Engineer: An exposed leucine on a strand marks the site on our target, a 50S ribosomal protein L7Ae-like protein from a Bacillota bacterium.

The target sequence is: MAISGSECGTSLSVGTKQTKLAIEKGEAVKVFIAGDADAKLVEPIAELCRELGIPLVSVVSMRELGKACGIQVGAAAAAMVRK

The starting nanobody is: QVQLQESGGGLVQAGGSLRLSCATSTHLGNLVVVAWFRQAPGKEREFVAVLWIGLGVSDYANSVKNRFTISRDNAKNTVYLQMNSLKPEDTAVYYCAAAISGASSLSADDYDNWGQGTQVTVSS

Modelled complex:
Amino acid sequence: MAISGSECGTSLSVGTKQTKLAIEKGEAVKVFIAGDADAKLVEPIAELCRELGIPLVSVVSMRELGKACGIQVGAAAAAMVRK
Amino acid sequence: QVQLQESGGGLVQAGGSLRLSCATSTHLGNLVVVAWFRQAPGKEREFVAVLWIGLGVSDYANSVKNRFTISRDNAKNTVYLQMNSLKPEDTAVYYCAAAISGASSLSADDYDNWGQGTQVTVSS
Repeated sequence: MAISGSECGTSLSVGTKQTKLAIEKGEAVKVFIAGDADAKLVEPIAELCRELGIPLVSVVSMRELGKACGIQVGAAAAAMVRK
Repeated sequence: QVQLQESGGGLVQAGGSLRLSCATSTHLGNLVVVAWFRQAPGKEREFVAVLWIGLGVSDYANSVKNRFTISRDNAKNTVYLQMNSLKPEDTAVYYCAAAISGASSLSADDYDNWGQGTQVTVSS
């Protein structure tokens, strides 16, 4: 029996493409960007967040954001997603 | 392997409060998420609350939102669940769970490390 009604709240989408997609789908409730990420990669995400009123949080580095997301590599951006 | 130890459960009257503790065998900074689940007799284990350690954000099941608060004490390597305005339907064994790698889902299957559970009984 596949009862999973206990799955509530948010999850993470990690990466610039996944973050932008989550924002465009209206699923992102908070977005994180790394302070040392290439501005060309993260500025479009920051602009979308400003336009849509999505809280944007800076994390000190791609290494720290990747670690916080539980992946083995750095991450330039991530989104908390509510479904 | 991370070891988790819950404590703080017990018997309490409806409307009362309890604080559960989840002591971890490692520095909290080594964890990605710590979560609380609960299981009532004859029911599946259900999500209660989650804390994303490195991100510093939390979320809750709708049934406990505004009544329960998840928090941490880094010096003690401990995560807490403050449970206020308790109801008989909150009666369950409460489990602490942790993951050291990220997951896209907060289902119980995504957690690698579990405590033994602590009983919470709320009488009417």

How do they meet?

Analyst: All structures and binding changes here are computed predictions rather than measurements. Numbering runs sequentially along each chain, making that leucine L12. In the binder's CDR2, W52 rests against target L12 and M80, L55 against L12, F32 and A68, and V57 against M80, while D59 forms a salt bridge with R82. CDR3 makes hydrogen bonds to target G70 and S11.

Engineer: What does W52R+L55F do in CDR2?

Analyst: It scores below the starting design, which remains the parent, our best so far. The mutant cannot be placed reliably, so its contacts are unknown. Charge and extra bulk may suit the hydrophobic surface around target L12 poorly.

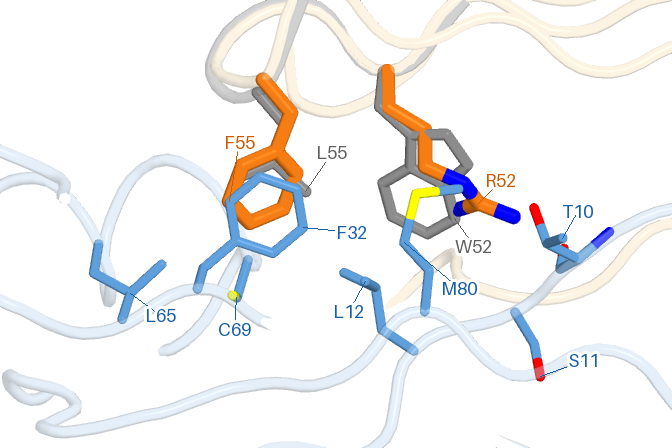
W52R+L55F overlaid on the parent's pose near target L12, F32 and M80, with old side chains gray, new ones orange and target residues blue. In every panel, a dashed line is a polar contact in that particular model; the text counts only contacts that most of the models share.

Engineer: And G29P+V57D+S101V, across all three loops?

Analyst: Predicted affinity is lower than the parent's, and no dependable pose emerges. Binder G29 and S101 only graze target K67 and G70, whereas V57 leans on M80. Putting a carboxylate beside that methionine could be costly, though the mutations cannot be separated.

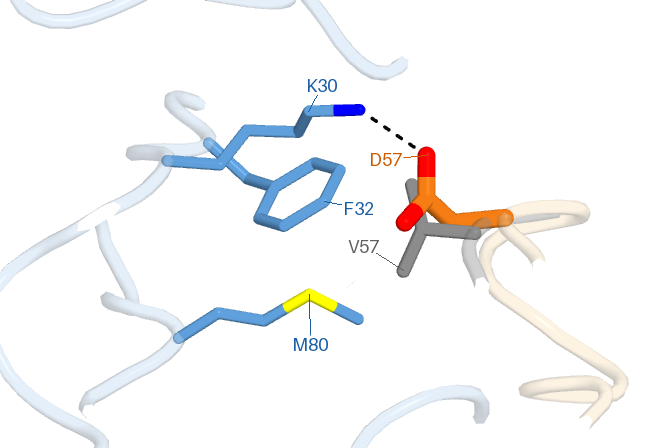
V57D with target K30, F32 and M80.

Engineer: How does L55N+D59E+G102N fare?

Analyst: It scores below the parent, with its placement uncertain. The mutations make a hydrophobic contact residue polar, lengthen the acid paired with target R82, and replace the glycine bonded to G70's backbone. Any could contribute.

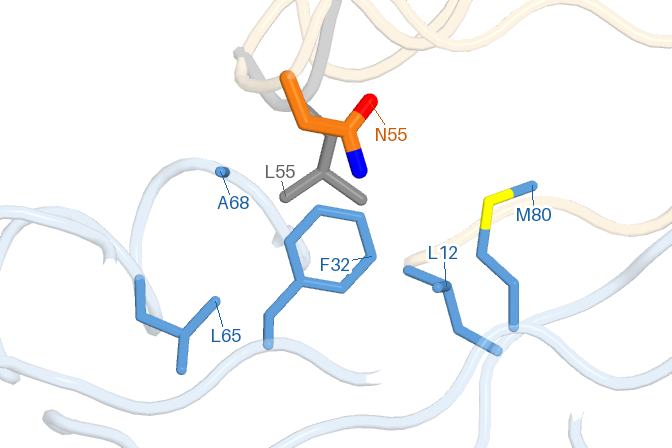
L55N overlaid on the parent's pose near target L12, F32 and A68.

Engineer: What about V32P+S101N, in CDR1 and CDR3?

Analyst: Predicted affinity drops. Both original residues lie by target G70, V32 more snugly, and the mutant has no trustworthy pose. Proline restricts the backbone and removes its amide hydrogen, which might distort CDR1.

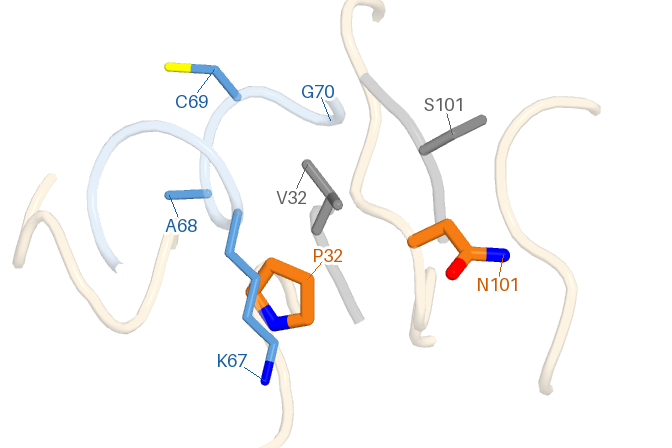
V32P+S101N with target K67, A68, C69 and G70.

Engineer: What comes of W52M+D59W+S104N?

Analyst: This mutant scores below the parent, and its docking is unresolved. It gives up the aromatic ring against target L12 and M80 and the charge facing R82, both plausible losses. S104 bonds to target S11 through its backbone, so that mutation is harder to judge.

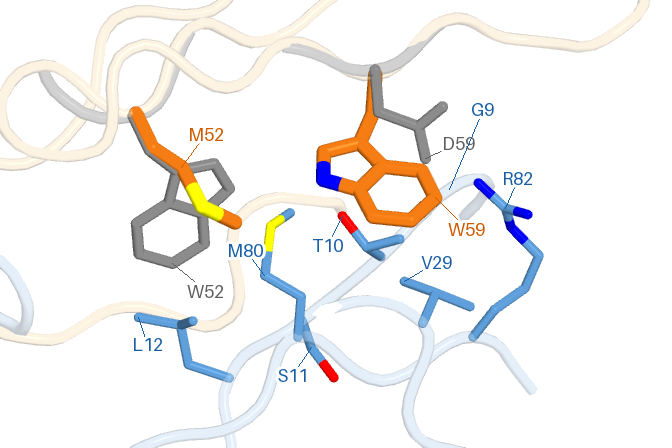
W52M+D59W overlaid on the parent's pose near target T10, L12, M80 and R82.

Engineer: And D59E+S101A+S105G?

Analyst: Predicted affinity is lower. In the parent, S101 and S105 just brush target G70 and S11. Glutamate keeps the charge that pairs with R82 but reaches farther, so geometry may matter. Without a credible pose, the cause stays open.

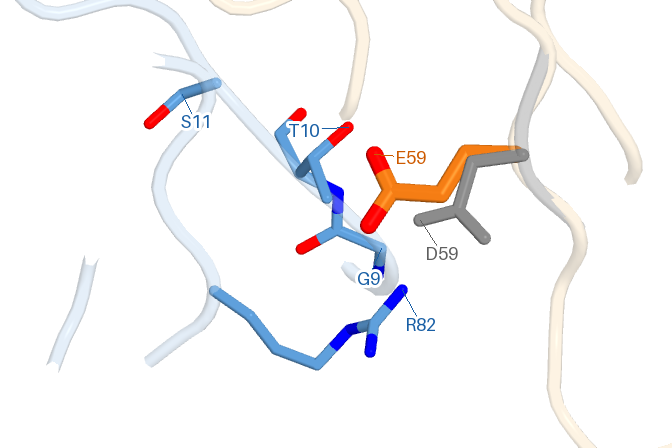
D59E overlaid on the parent's pose near target T10 and R82.

Engineer: What does L55I do alone?

Analyst: It scores below the parent and cannot be positioned with confidence. Isoleucine matches leucine in size and is also hydrophobic, but branches nearer the backbone. This suggests that the patch formed by target L12, F32 and A68 selects for shape as well as greasiness.

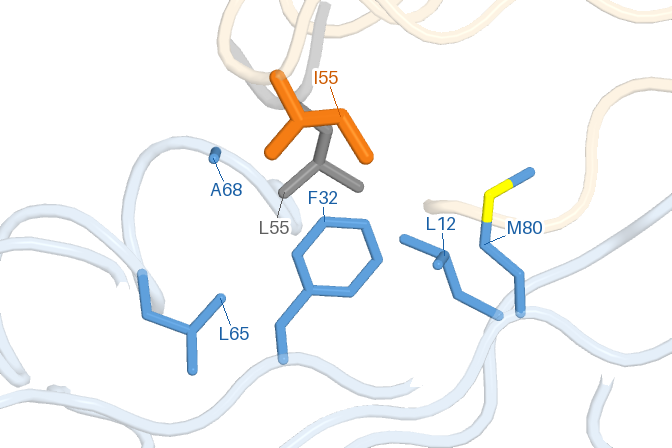
L55I overlaid on the parent's pose near target L12, F32 and A68.

Engineer: How about G54A+L55Q+D59R, all in CDR2?

Analyst: Predicted affinity falls, with no reliable pose. Alanine adds a methyl where G54 skims target A68, glutamine brings polarity to the hydrophobic patch, and arginine could repel R82 where aspartate attracts it.

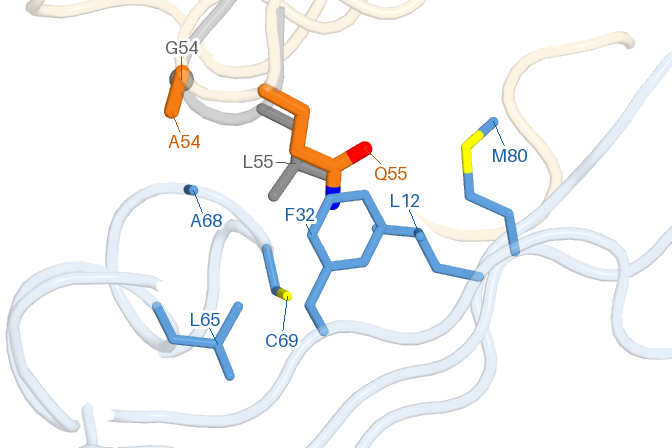
G54A+L55Q overlaid on the parent's pose near target L12, F32 and A68.

Engineer: And I100T+G102N, in CDR3?

Analyst: It scores far above the parent and takes its place. The contacts don't explain why: position 100 has no stable partner before or after, N102 keeps the backbone bond to target G70, and binder L106 loses its contact with T10. G102N also appears in a lower-scoring mutant, so its companions evidently matter.

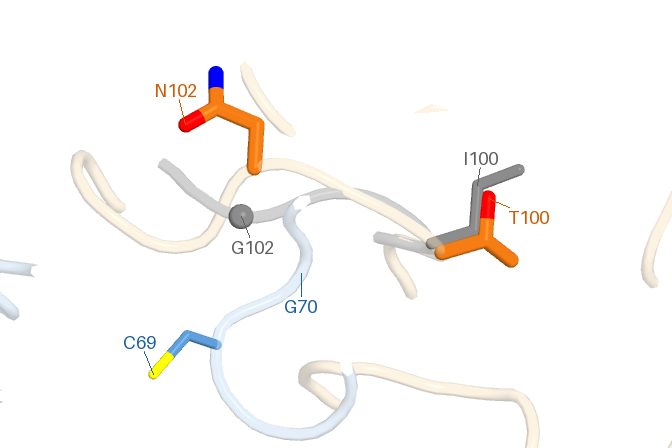
I100T+G102N with target C69 and G70.

Engineer: What does V50L+D59G do to this parent's CDR2?

Analyst: Predicted affinity is lower. L50 fits more closely against target C8, but glycine loses the hydrogen bonds that D59 now makes to T10's backbone and side chain. The pose shifts, and binder W52 leaves T10 as L106 returns to it. The added packing may not repay the lost polar bonds.

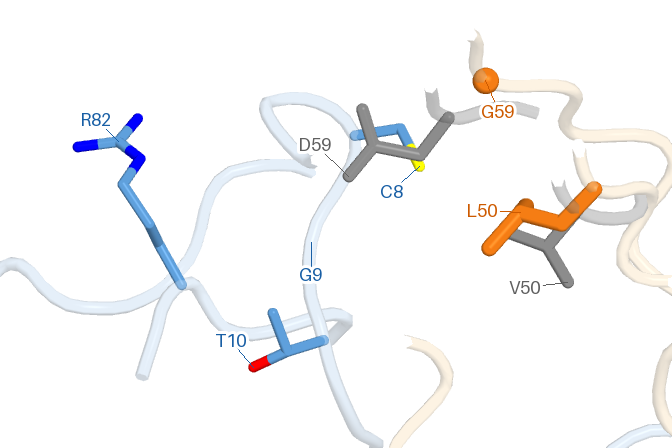
V50L+D59G with target C8, G9, T10 and R82.

Engineer: How does S101G+L106S+D112E fare, in CDR3?

Analyst: It scores above the parent, and all three mutations carry forward. G101 still grazes target G70, S106 trades leucine's packing against C8 for light contact with E7, C8 and G9, and position 112 has no lasting contact either way. Binder S105 gains a hydrogen bond to target T10, while D59 loses one and W52 loses its packing there. Binder V32 moves from G70 to C69. Smaller side chains may let CDR3 settle against the target's loop.

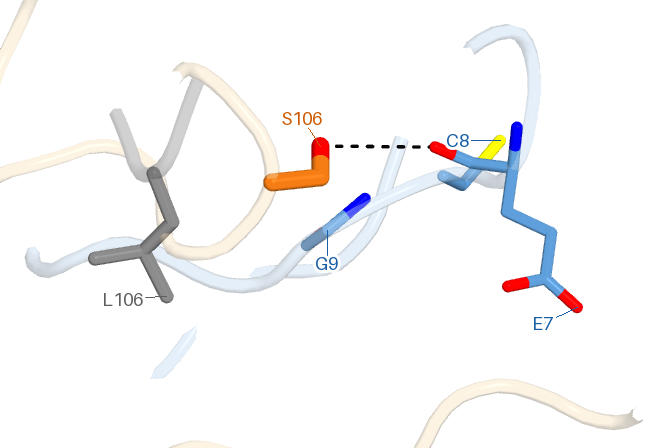
L106S near target E7, C8 and G9, with the old binder laid onto the new pose.

Engineer: What about V57L+N102I?

Analyst: Predicted affinity is far lower. L57 keeps target F32 and M80 and adds K30. In this parent, N102 lies against L12 and hydrogen bonds to its backbone, whereas isoleucine, with no polar side-chain group, contacts I71 instead. Binder S105 also loses its bond to T10. The missing hydrogen bonds probably outweigh the new hydrophobic contacts.

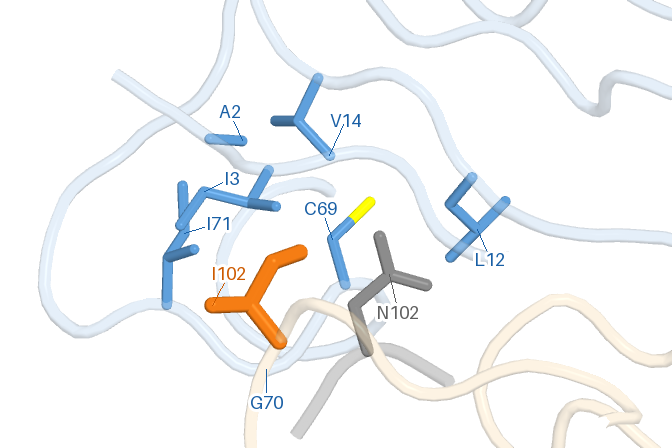
N102I with target L12, G70 and I71.

Engineer: And A103S alone, in CDR3?

Analyst: That scores below the parent. Either side chain only brushes target T10 and S11, but neighbouring N102 stops packing against L12. The added hydroxyl may nudge the loop without gaining a bond of its own.

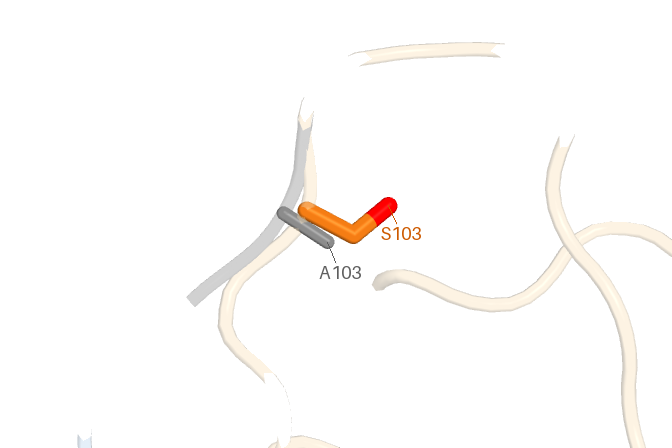
A103S, with no target residue close enough to be drawn.

Engineer: What happens with L55T+D59S?

Analyst: Predicted affinity is much lower, and the binding arrangement is uncertain. Threonine offers target L12, F32 and A68 less hydrophobic surface, and serine cannot form the salt bridge with R82. Either loss could be responsible.

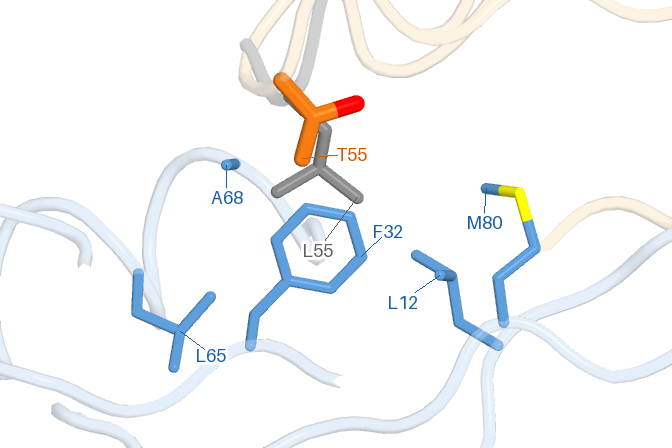
L55T overlaid on the parent's pose near target L12, F32 and A68.

Engineer: And G29S+L55A+N102S?

Analyst: It scores far below the parent, without a convincing pose. G29 is peripheral, by target K67, but L55 and N102 both meet L12. Shortening them together plausibly leaves that leucine poorly covered.

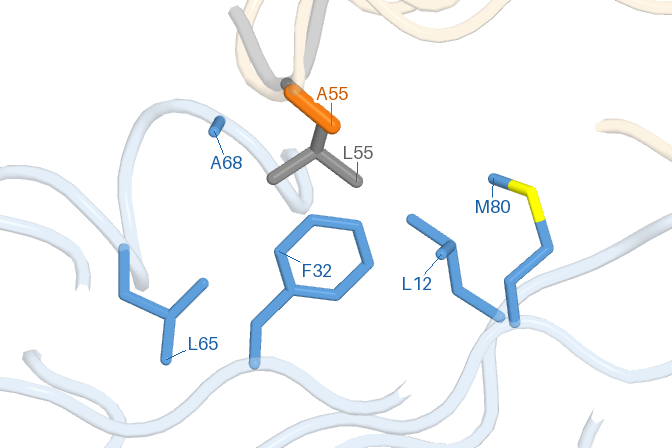
L55A overlaid on the parent's pose near target L12, F32 and A68.

Engineer: How does V32Y+G101P compare?

Analyst: Its predicted affinity is far lower. Tyrosine extends valine's contact with target C69 to L12, A68 and G70, while proline skims K67 as well as G70. The pose shifts, bringing binder F47 to C8, and W52 and D59 to T10. However, W52 leaves S11 and L12, and N102 loses its bond to L12's backbone. The bulky ring or stiffer loop may displace more valuable contacts than it creates.

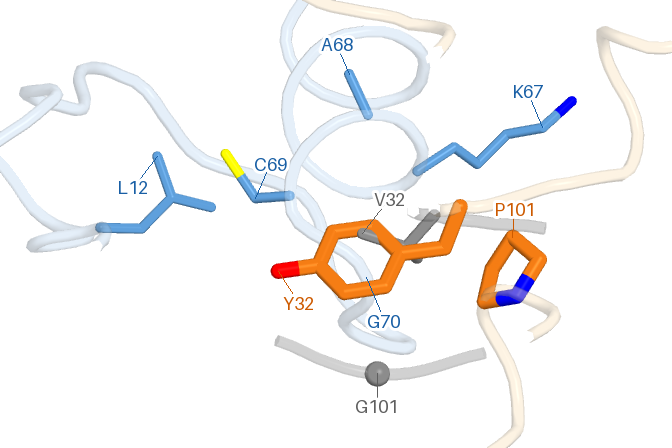
V32Y+G101P with target L12, K67, A68, C69 and G70.

Engineer: What does S104D do, in CDR3?

Analyst: It scores above the parent and is kept. Aspartate retains serine's light contact with target T10 and S11 and also brushes G9. That hardly explains the gain, although an effect on loop shape or electrostatics is possible.

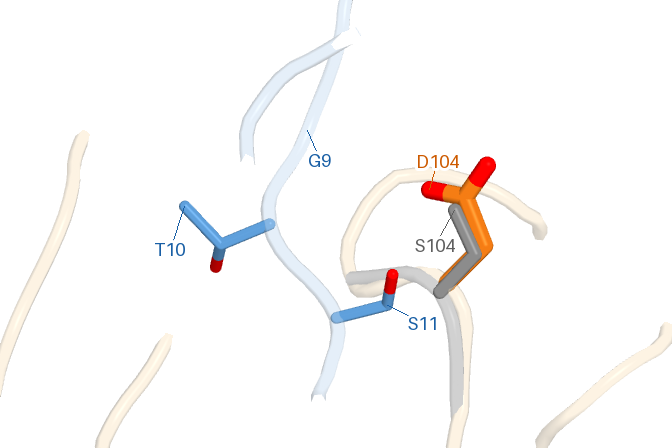
S104D with target G9, T10 and S11.

Engineer: Which design is best overall?

Analyst: The one carrying I100T+S101G+G102N+S104D+L106S+D112E, all in CDR3. It scores far above the start, and its interface is predicted with confidence.

Its sequence is: QVQLQESGGGLVQAGGSLRLSCATSTHLGNLVVVAWFRQAPGKEREFVAVLWIGLGVSDYANSVKNRFTISRDNAKNTVYLQMNSLKPEDTAVYYCAAATGNADSSSADDYENWGQGTQVTVSS

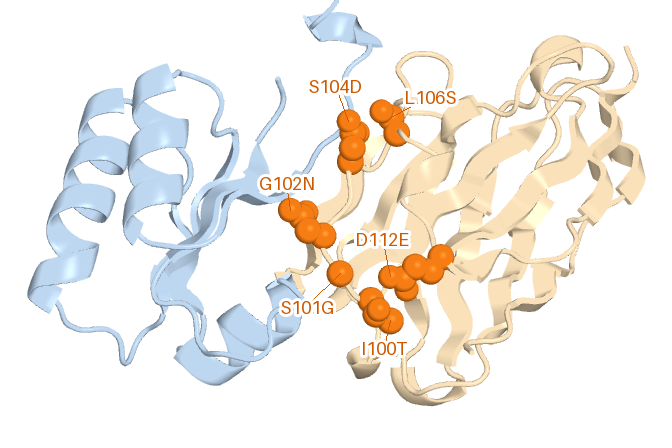
The final complex, with the target pale blue, the binder pale orange and side chains that differ from the start as orange spheres.

Engineer: What does this target want from a binder?

Analyst: The predictions favor a closely fitted hydrophobic CDR2, with W52, L55 and V57 covering target L12, F32, A68 and M80. Leucine at 55 has the clearest support, since even isoleucine scores lower. Alongside, they favor D59, a short acid reaching target T10 and R82, and a compact V32 against C69.

In CDR3, they favor modestly sized polar residues. N102 hydrogen bonds to the backbone of target L12, S105 to T10, and S106 to the backbone of G9, while single mutations support alanine at 103 and aspartate at 104 over serine.

Most other evidence comes from combined mutations and is less certain. It argues against charged or polar residues on the hydrophobic patch, replacing D59, proline or a bulky ring at 32, and trading N102's hydrogen bond for hydrophobic contact.